# Side-chain swaps in an antibody Fv against a clostridial DUF2007 protein

The target is a DUF2007 domain-containing protein from Clostridia.

Target sequence: MNGMALLAVVYPPEDSIIEGVLQTAGIKVLKLRESIAPVEGIAIGPLAEIKIYVPEDQLQTARDILSWAQQ

Starting Fv, with heavy (H:) and light (L:) chains each numbered sequentially and target residues left unprefixed: VH: QVQLQESGPGLVKPSETLSLTCTVSGGSISSRGYLWGWIRQPPGKGLEWIGSILYSGVTNYNPSLKSRVTISVDTSKNQFSLKMNSMTAADTAVYYCARLHMFVDYGYGGRFLFYFDYWGQGTLVTVSS VL: QSALTQPPSVSGAPGQRVAISCTGSSANIGGRFGVHWYQQLPRTAPKLLIYGNNKRPSGVPDRFSGSQSGTSASLVITGLQPEDEADYFCQSFDDRRNVRVFGTGTKVTVL

All structures and binding effects here come from computation, not measurement.

## Round 1: arginine in place of H:His101, tyrosine in place of H:Leu113

This double variant probably binds more strongly than the starting design and becomes the template. The starting Fv has no reliable pose, and neither new CDR-H3 residue touches the target consistently, so direct contacts do not explain the gain.

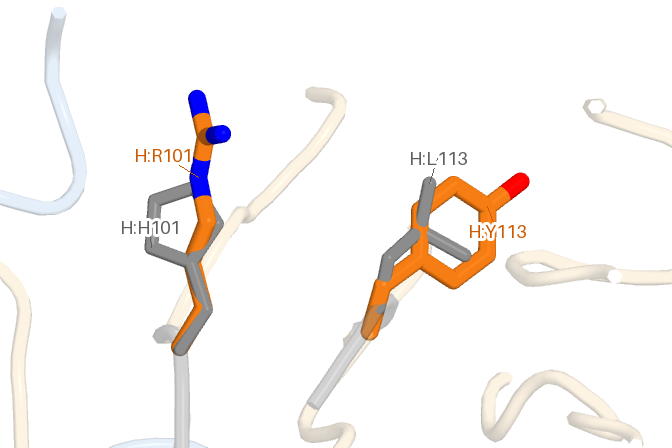
H:Arg101 and H:Tyr113, with no target residue near enough to draw; close-ups show old side chains gray, new ones orange and target residues blue. Dashes in these pictures mark polar contacts in a single prediction; the text follows the consensus of the predictions, so the two can differ.

## Round 2: glutamine in place of H:Tyr55, glycine in place of L:Phe93

The binding prediction for this pair is a large loss. In the template, H:Tyr55 hydrogen-bonds to Asp64 and lies against Trp68, while L:Phe93 rests on Thr24. The variant lacks both rings and cannot be placed reliably; either swap could be responsible.

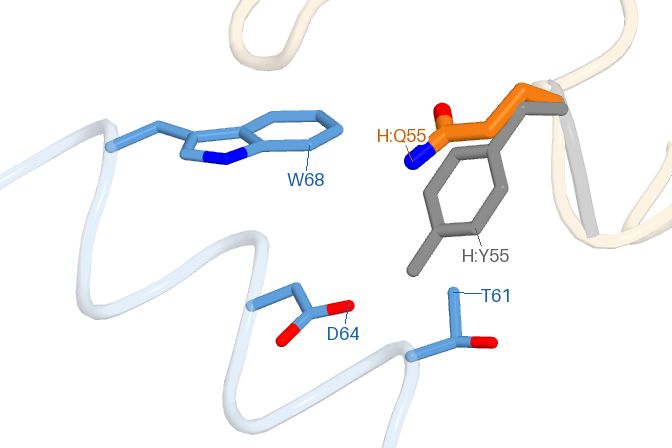
H:Gln55 on the template's pose, with Thr61, Asp64 and Trp68.

## Round 3: phenylalanine in place of H:Leu54, isoleucine in place of H:Ser56

With these CDR-H2 swaps, predicted affinity falls sharply and the pose becomes uncertain. The template's H:Leu54 contacts Ile65 and Trp68, and H:Ser56 hydrogen-bonds to Thr61. Isoleucine lacks the hydroxyl for that bond, and the added bulk may crowd the helix.

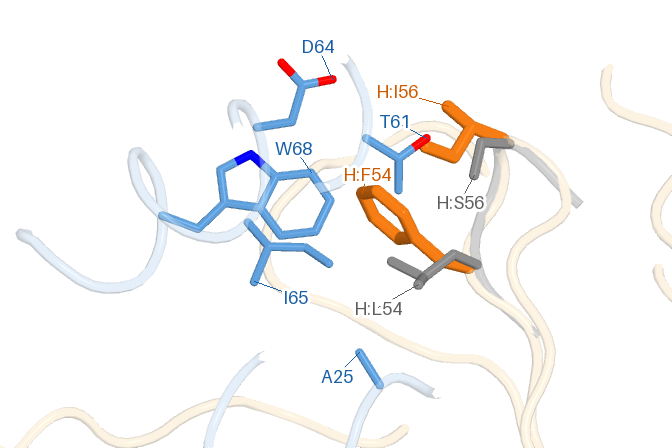
H:Phe54 and H:Ile56 on the template's pose, with Ala25, Thr61, Asp64, Ile65 and Trp68.

## Round 4: tryptophan in place of L:Arg100

The computed affinity with tryptophan trails the template's. The CDR-L3 arginine hydrogen-bonds to the Thr24 backbone, whereas the indole only leans on that residue, apparently a poor exchange. H:Arg32 also loses its hydrogen bond to Ser67.

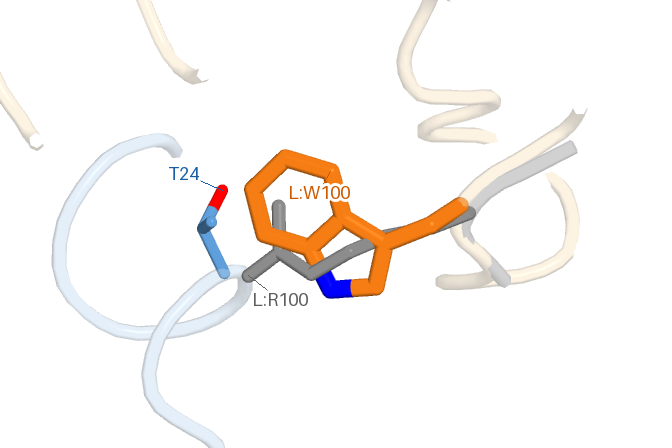
L:Trp100 beside Thr24.

## Round 5: glutamate in place of H:Tyr55, tryptophan in place of H:Phe112

These swaps leave the modelled hold much looser, with no dependable pose. Glutamate would bring negative charge near Asp64, the tyrosine's hydrogen-bond partner. Tryptophan may be too large where H:Phe112 covers Ile17, Gly20 and Val21. The two effects cannot be separated.

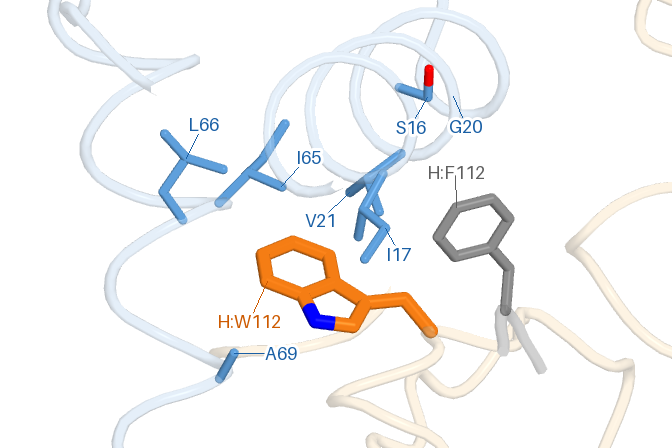
H:Trp112 with Ser16, Ile17, Gly20, Val21, Ile65, Leu66 and Ala69.

## Round 6: proline in place of H:Met102

The proline variant probably binds far more strongly and becomes the template. It keeps methionine's contacts with Ile65 and Trp68 and adds Ala69. H:Tyr34 now packs against Trp68 and hydrogen-bonds to it, while H:Leu54 and H:Tyr55 leave that ring and H:Leu54 reaches Ile27. Proline restricts the backbone, so it may hold CDR-H3 in a shape that fits this helix.

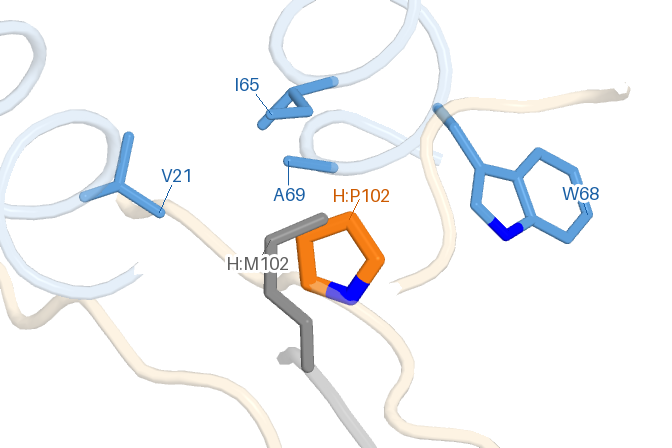
H:Pro102 with Val21, Ile65, Trp68 and Ala69.

## Round 7: arginine in place of H:Tyr55, leucine in place of H:Arg101, arginine in place of H:Asp105

The forecast for this trio is a large loss of binding, and no reliable pose emerges. In the template, H:Tyr55 engages Thr61 and Asp64, H:Arg101 lies against Trp68, and H:Asp105 grazes Ile17. Arginine at H:55 could in principle pair with Asp64, but no benefit appears in this combination.

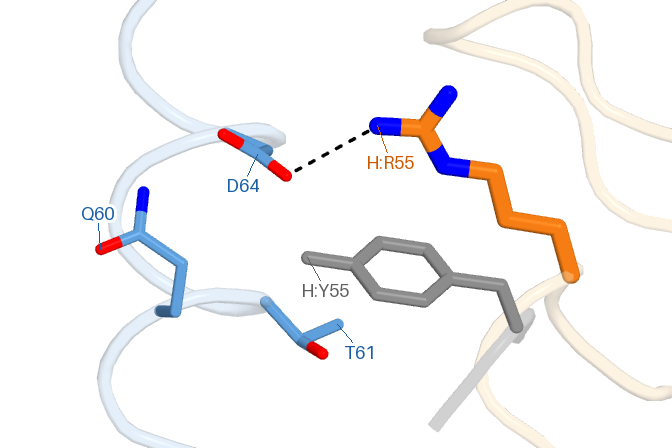
H:Arg55 with Gln60, Thr61 and Asp64.

## Round 8: tryptophan in place of L:Arg100

When this swap is made in the proline-bearing template, predicted affinity drops steeply. Packing again replaces the hydrogen bond to the Thr24 backbone. L:Arg32 gains a salt bridge with Glu19, but H:Val104 loses Val21 and H:Tyr106 loses Glu14 and Ile18, suggesting that CDR-H3 sits less well.

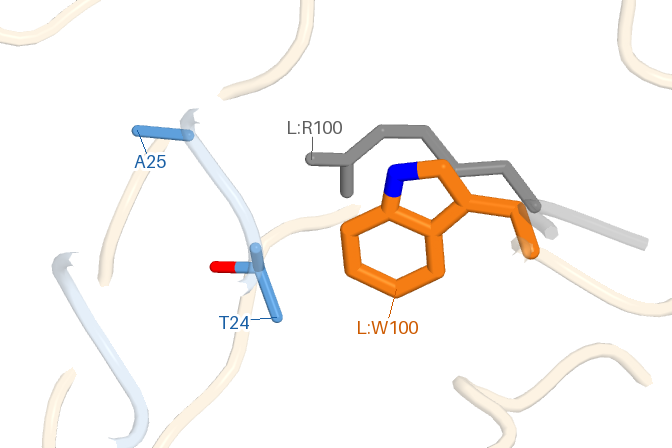
L:Trp100 with Thr24 and Ala25.

## Round 9: alanine in place of L:Gly31, tryptophan in place of L:Arg100

The expected affinity of this pair lies far below the template's. Neither residue at L:31, in CDR-L1, makes a lasting target contact. The Thr24 hydrogen bond and the same CDR-H3 contacts disappear as with tryptophan alone, making it the likely cause.

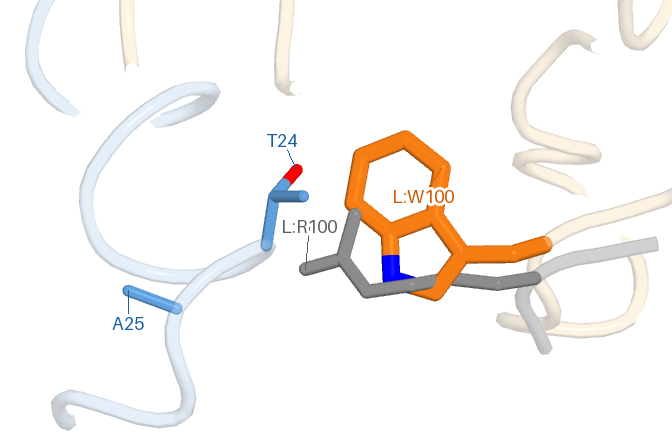
L:Trp100 with Thr24 and Ala25.

## Round 10: threonine in place of H:Leu54, alanine in place of L:Gly31, leucine in place of L:Asn98

The modelled hold is tighter, and all three swaps enter the template. The smaller threonine keeps leucine's contact with Thr61 but gives up Ile27 and Ile65, while H:Asn60 gains Gly26. Neither light-chain position steadily touches the target. The contacts offer no clear explanation, and no single swap can take the credit.

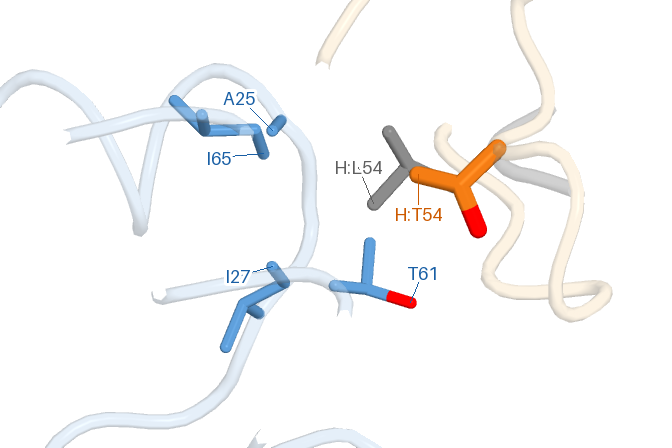
H:Thr54 with Ala25, Ile27, Thr61 and Ile65.

## Round 11: alanine in place of H:Tyr55

The alanine variant probably binds far less strongly, and its pose is unresolved. A methyl group cannot reproduce the ring's packing on Thr61 or the hydrogen bond to Asp64. Made alone, this swap points to the tyrosine as an anchor.

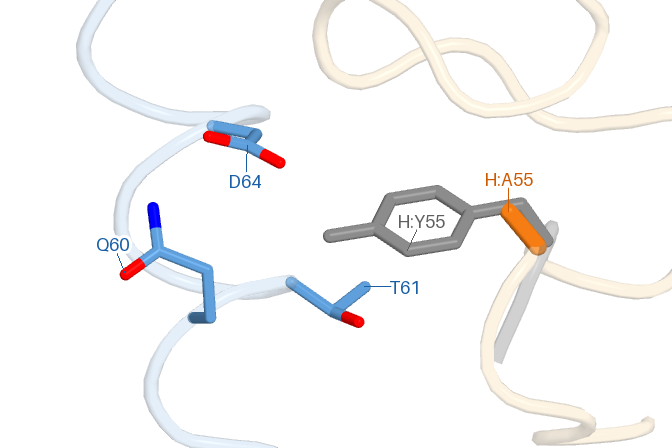
H:Ala55 with Gln60, Thr61 and Asp64.

## Round 12: tryptophan in place of H:Phe114

The binding call for this swap is a large predicted loss, with no trustworthy pose. The phenylalanine sits against Val21, Ala25 and Ile65, bridging two target helices. That nonpolar site may have no room for an indole.

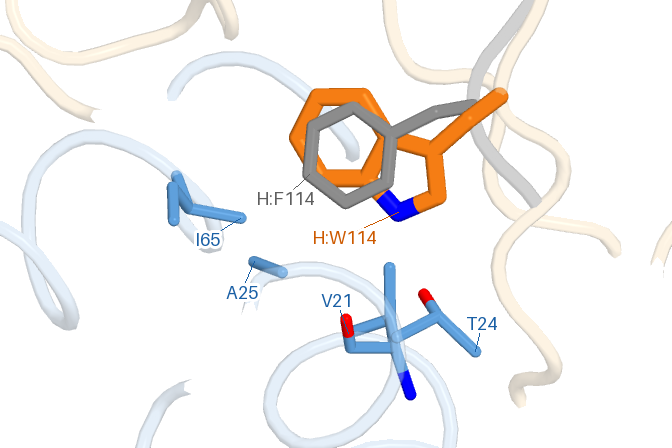
H:Trp114 on the template's pose, with Val21, Thr24, Ala25 and Ile65.

## Round 13: tryptophan in place of H:Tyr55, alanine in place of H:Gly110

With these swaps, computed affinity falls substantially. Tryptophan only brushes Thr61 and Asp64, without the hydrogen bond, so an aromatic ring alone seems insufficient. Alanine grazes Ile17 as glycine does, though a backbone effect remains possible. H:Tyr34 also loses its hydrogen bond to Trp68.

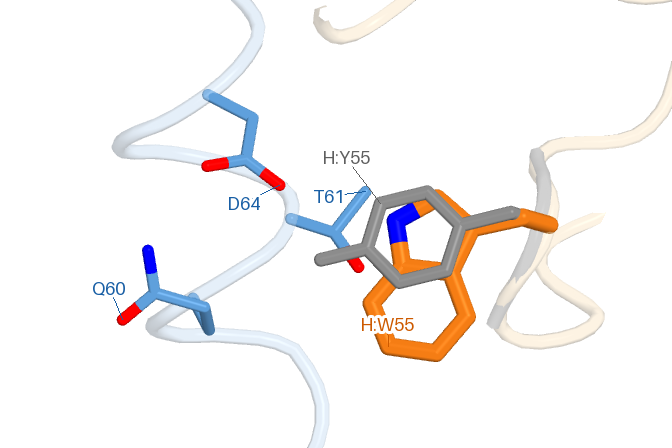
H:Trp55 with Gln60, Thr61 and Asp64.

## Round 14: glutamine in place of H:Arg32, leucine in place of H:Asp105

The predicted affinity of this pair trails the template's by a wide margin, and the pose is indeterminate. The CDR-H1 arginine lies against Trp68, whose ring suits a long cationic neighbor, while H:Asp105 hardly reaches Ile17. Losing the arginine is a plausible cause, but it is not tested alone.

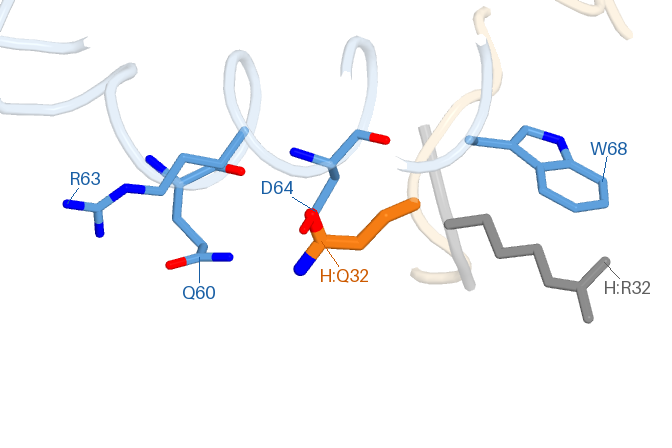
H:Gln32 on the template's pose, with Gln60, Arg63, Asp64 and Trp68.

## Round 15: leucine in place of H:Pro102

Leucine makes the modelled hold much looser. It retains Trp68 and Ala69 but loses Ile65, and H:Tyr34 comes off Trp68, despite a new salt bridge from H:Arg32 to Asp64. With methionine also inferior here, proline's shape seems to matter more than hydrophobic bulk.

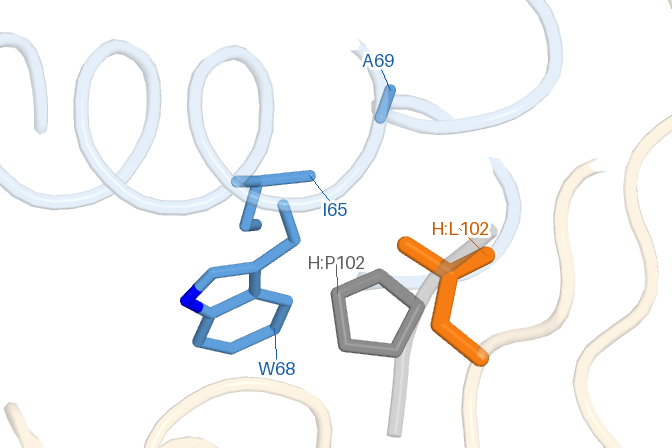
H:Leu102 with Ile65, Trp68 and Ala69.

## Round 16: tryptophan in place of H:Tyr113

This variant probably binds much less strongly. The tyrosine only skims Val21, and tryptophan makes no stable target contact. H:Tyr106 loses Glu14 and Ile18, and H:Phe114 loses Ile65, so the larger ring may act indirectly by disturbing CDR-H3.

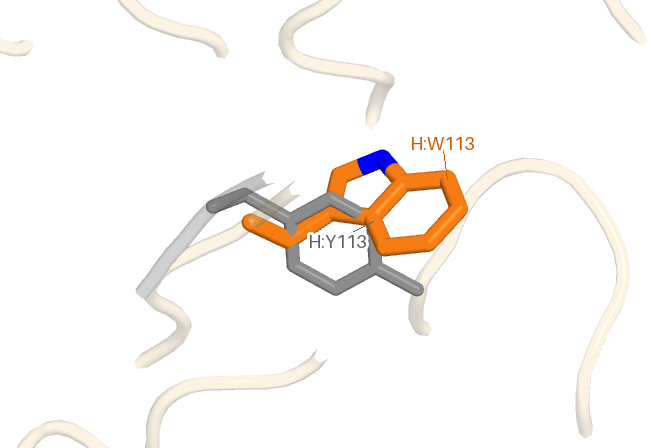
H:Trp113, with no target residue near enough to draw.

## Round 17: arginine in place of H:Tyr106

The binding prediction for arginine is a large loss. It forms a salt bridge with Glu14 but gives up the tyrosine's packing against Glu14, Ile17, Ile18 and Gln70, and H:Val104 leaves Val21. An exposed charge pair apparently cannot replace broad ring contact.

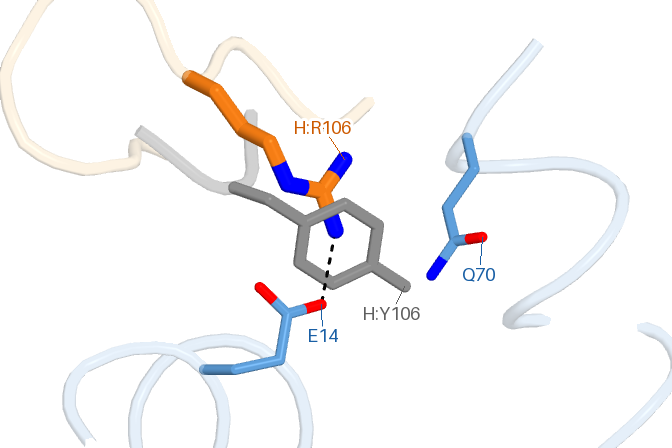
H:Arg106 with Glu14 and Gln70, the template overlaid on the variant's pose.

## Round 18: serine in place of H:Thr54, glutamine in place of H:Tyr106, tryptophan in place of L:Arg32

With this trio, expected affinity falls markedly. The pose shifts, with serine adding a hydrogen bond to Thr61 and tryptophan settling against Ile17, which arginine only grazes. Glutamine merely brushes Ala69, abandoning the tyrosine's patch. That echoes the previous round, although the other swaps may contribute.

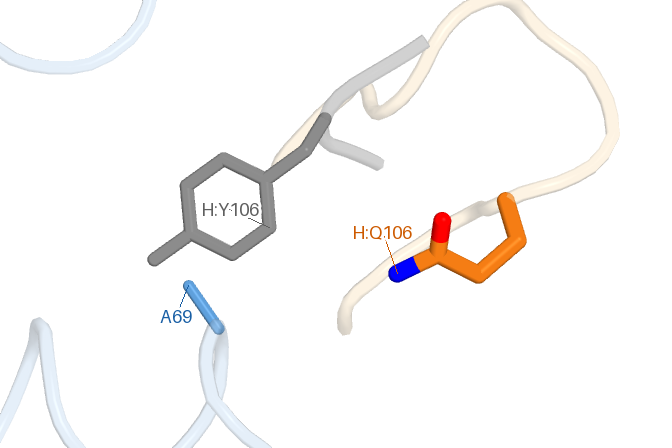
H:Gln106 beside Ala69, the template overlaid on the variant's pose.

## What the target wants from a binder

The best design is the template from round 10, carrying H:Thr54, H:Arg101, H:Pro102, H:Tyr113, L:Ala31 and L:Leu98. It is predicted to bind far better than the starting Fv, with a confidently modelled interface.

Final sequence: VH: QVQLQESGPGLVKPSETLSLTCTVSGGSISSRGYLWGWIRQPPGKGLEWIGSITYSGVTNYNPSLKSRVTISVDTSKNQFSLKMNSMTAADTAVYYCARLRPFVDYGYGGRFYFYFDYWGQGTLVTVSS VL: QSALTQPPSVSGAPGQRVAISCTGSSANIGARFGVHWYQQLPRTAPKLLIYGNNKRPSGVPDRFSGSQSGTSASLVITGLQPEDEADYFCQSFDDRRLVRVFGTGTKVTVL

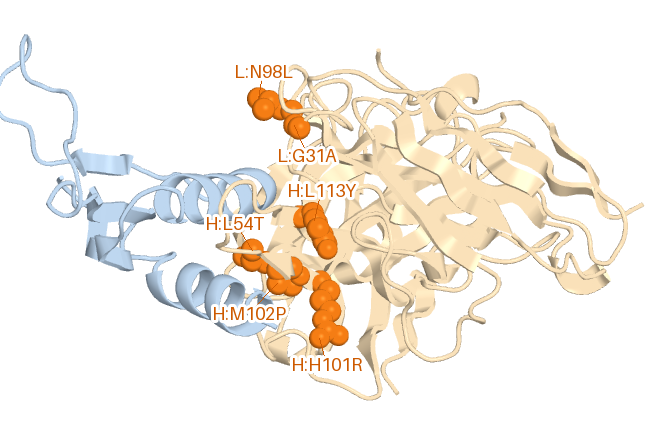
The final complex, with the target pale blue, the binder pale orange and side chains that differ from the start as orange spheres.

The predictions favor close nonpolar packing across two target helices. H:Phe112, H:Phe114, H:Val104 and H:Tyr106 together cover Ile17, Ile18, Val21, Ala25 and Ile65. Compact, rigid H:Pro102 fits against Ile65, Trp68 and Ala69, with H:Arg32, H:Tyr34 and H:Arg101 also contacting Trp68.

Around this core they favor well-placed hydrogen bonds: H:Tyr55 to Asp64, H:Ser56 to Thr61, H:Tyr34 to Trp68, and L:Arg100 and H:Asn60 to the Thr24 backbone. Single swaps give the firmest support to tyrosine at H:55 and H:106, proline at H:102, phenylalanine at H:114 and arginine at L:100.

The predictions disfavor tryptophan at H:113, H:114 and L:100, more flexible residues at H:102, and trading the H:Tyr106 ring for a salt bridge.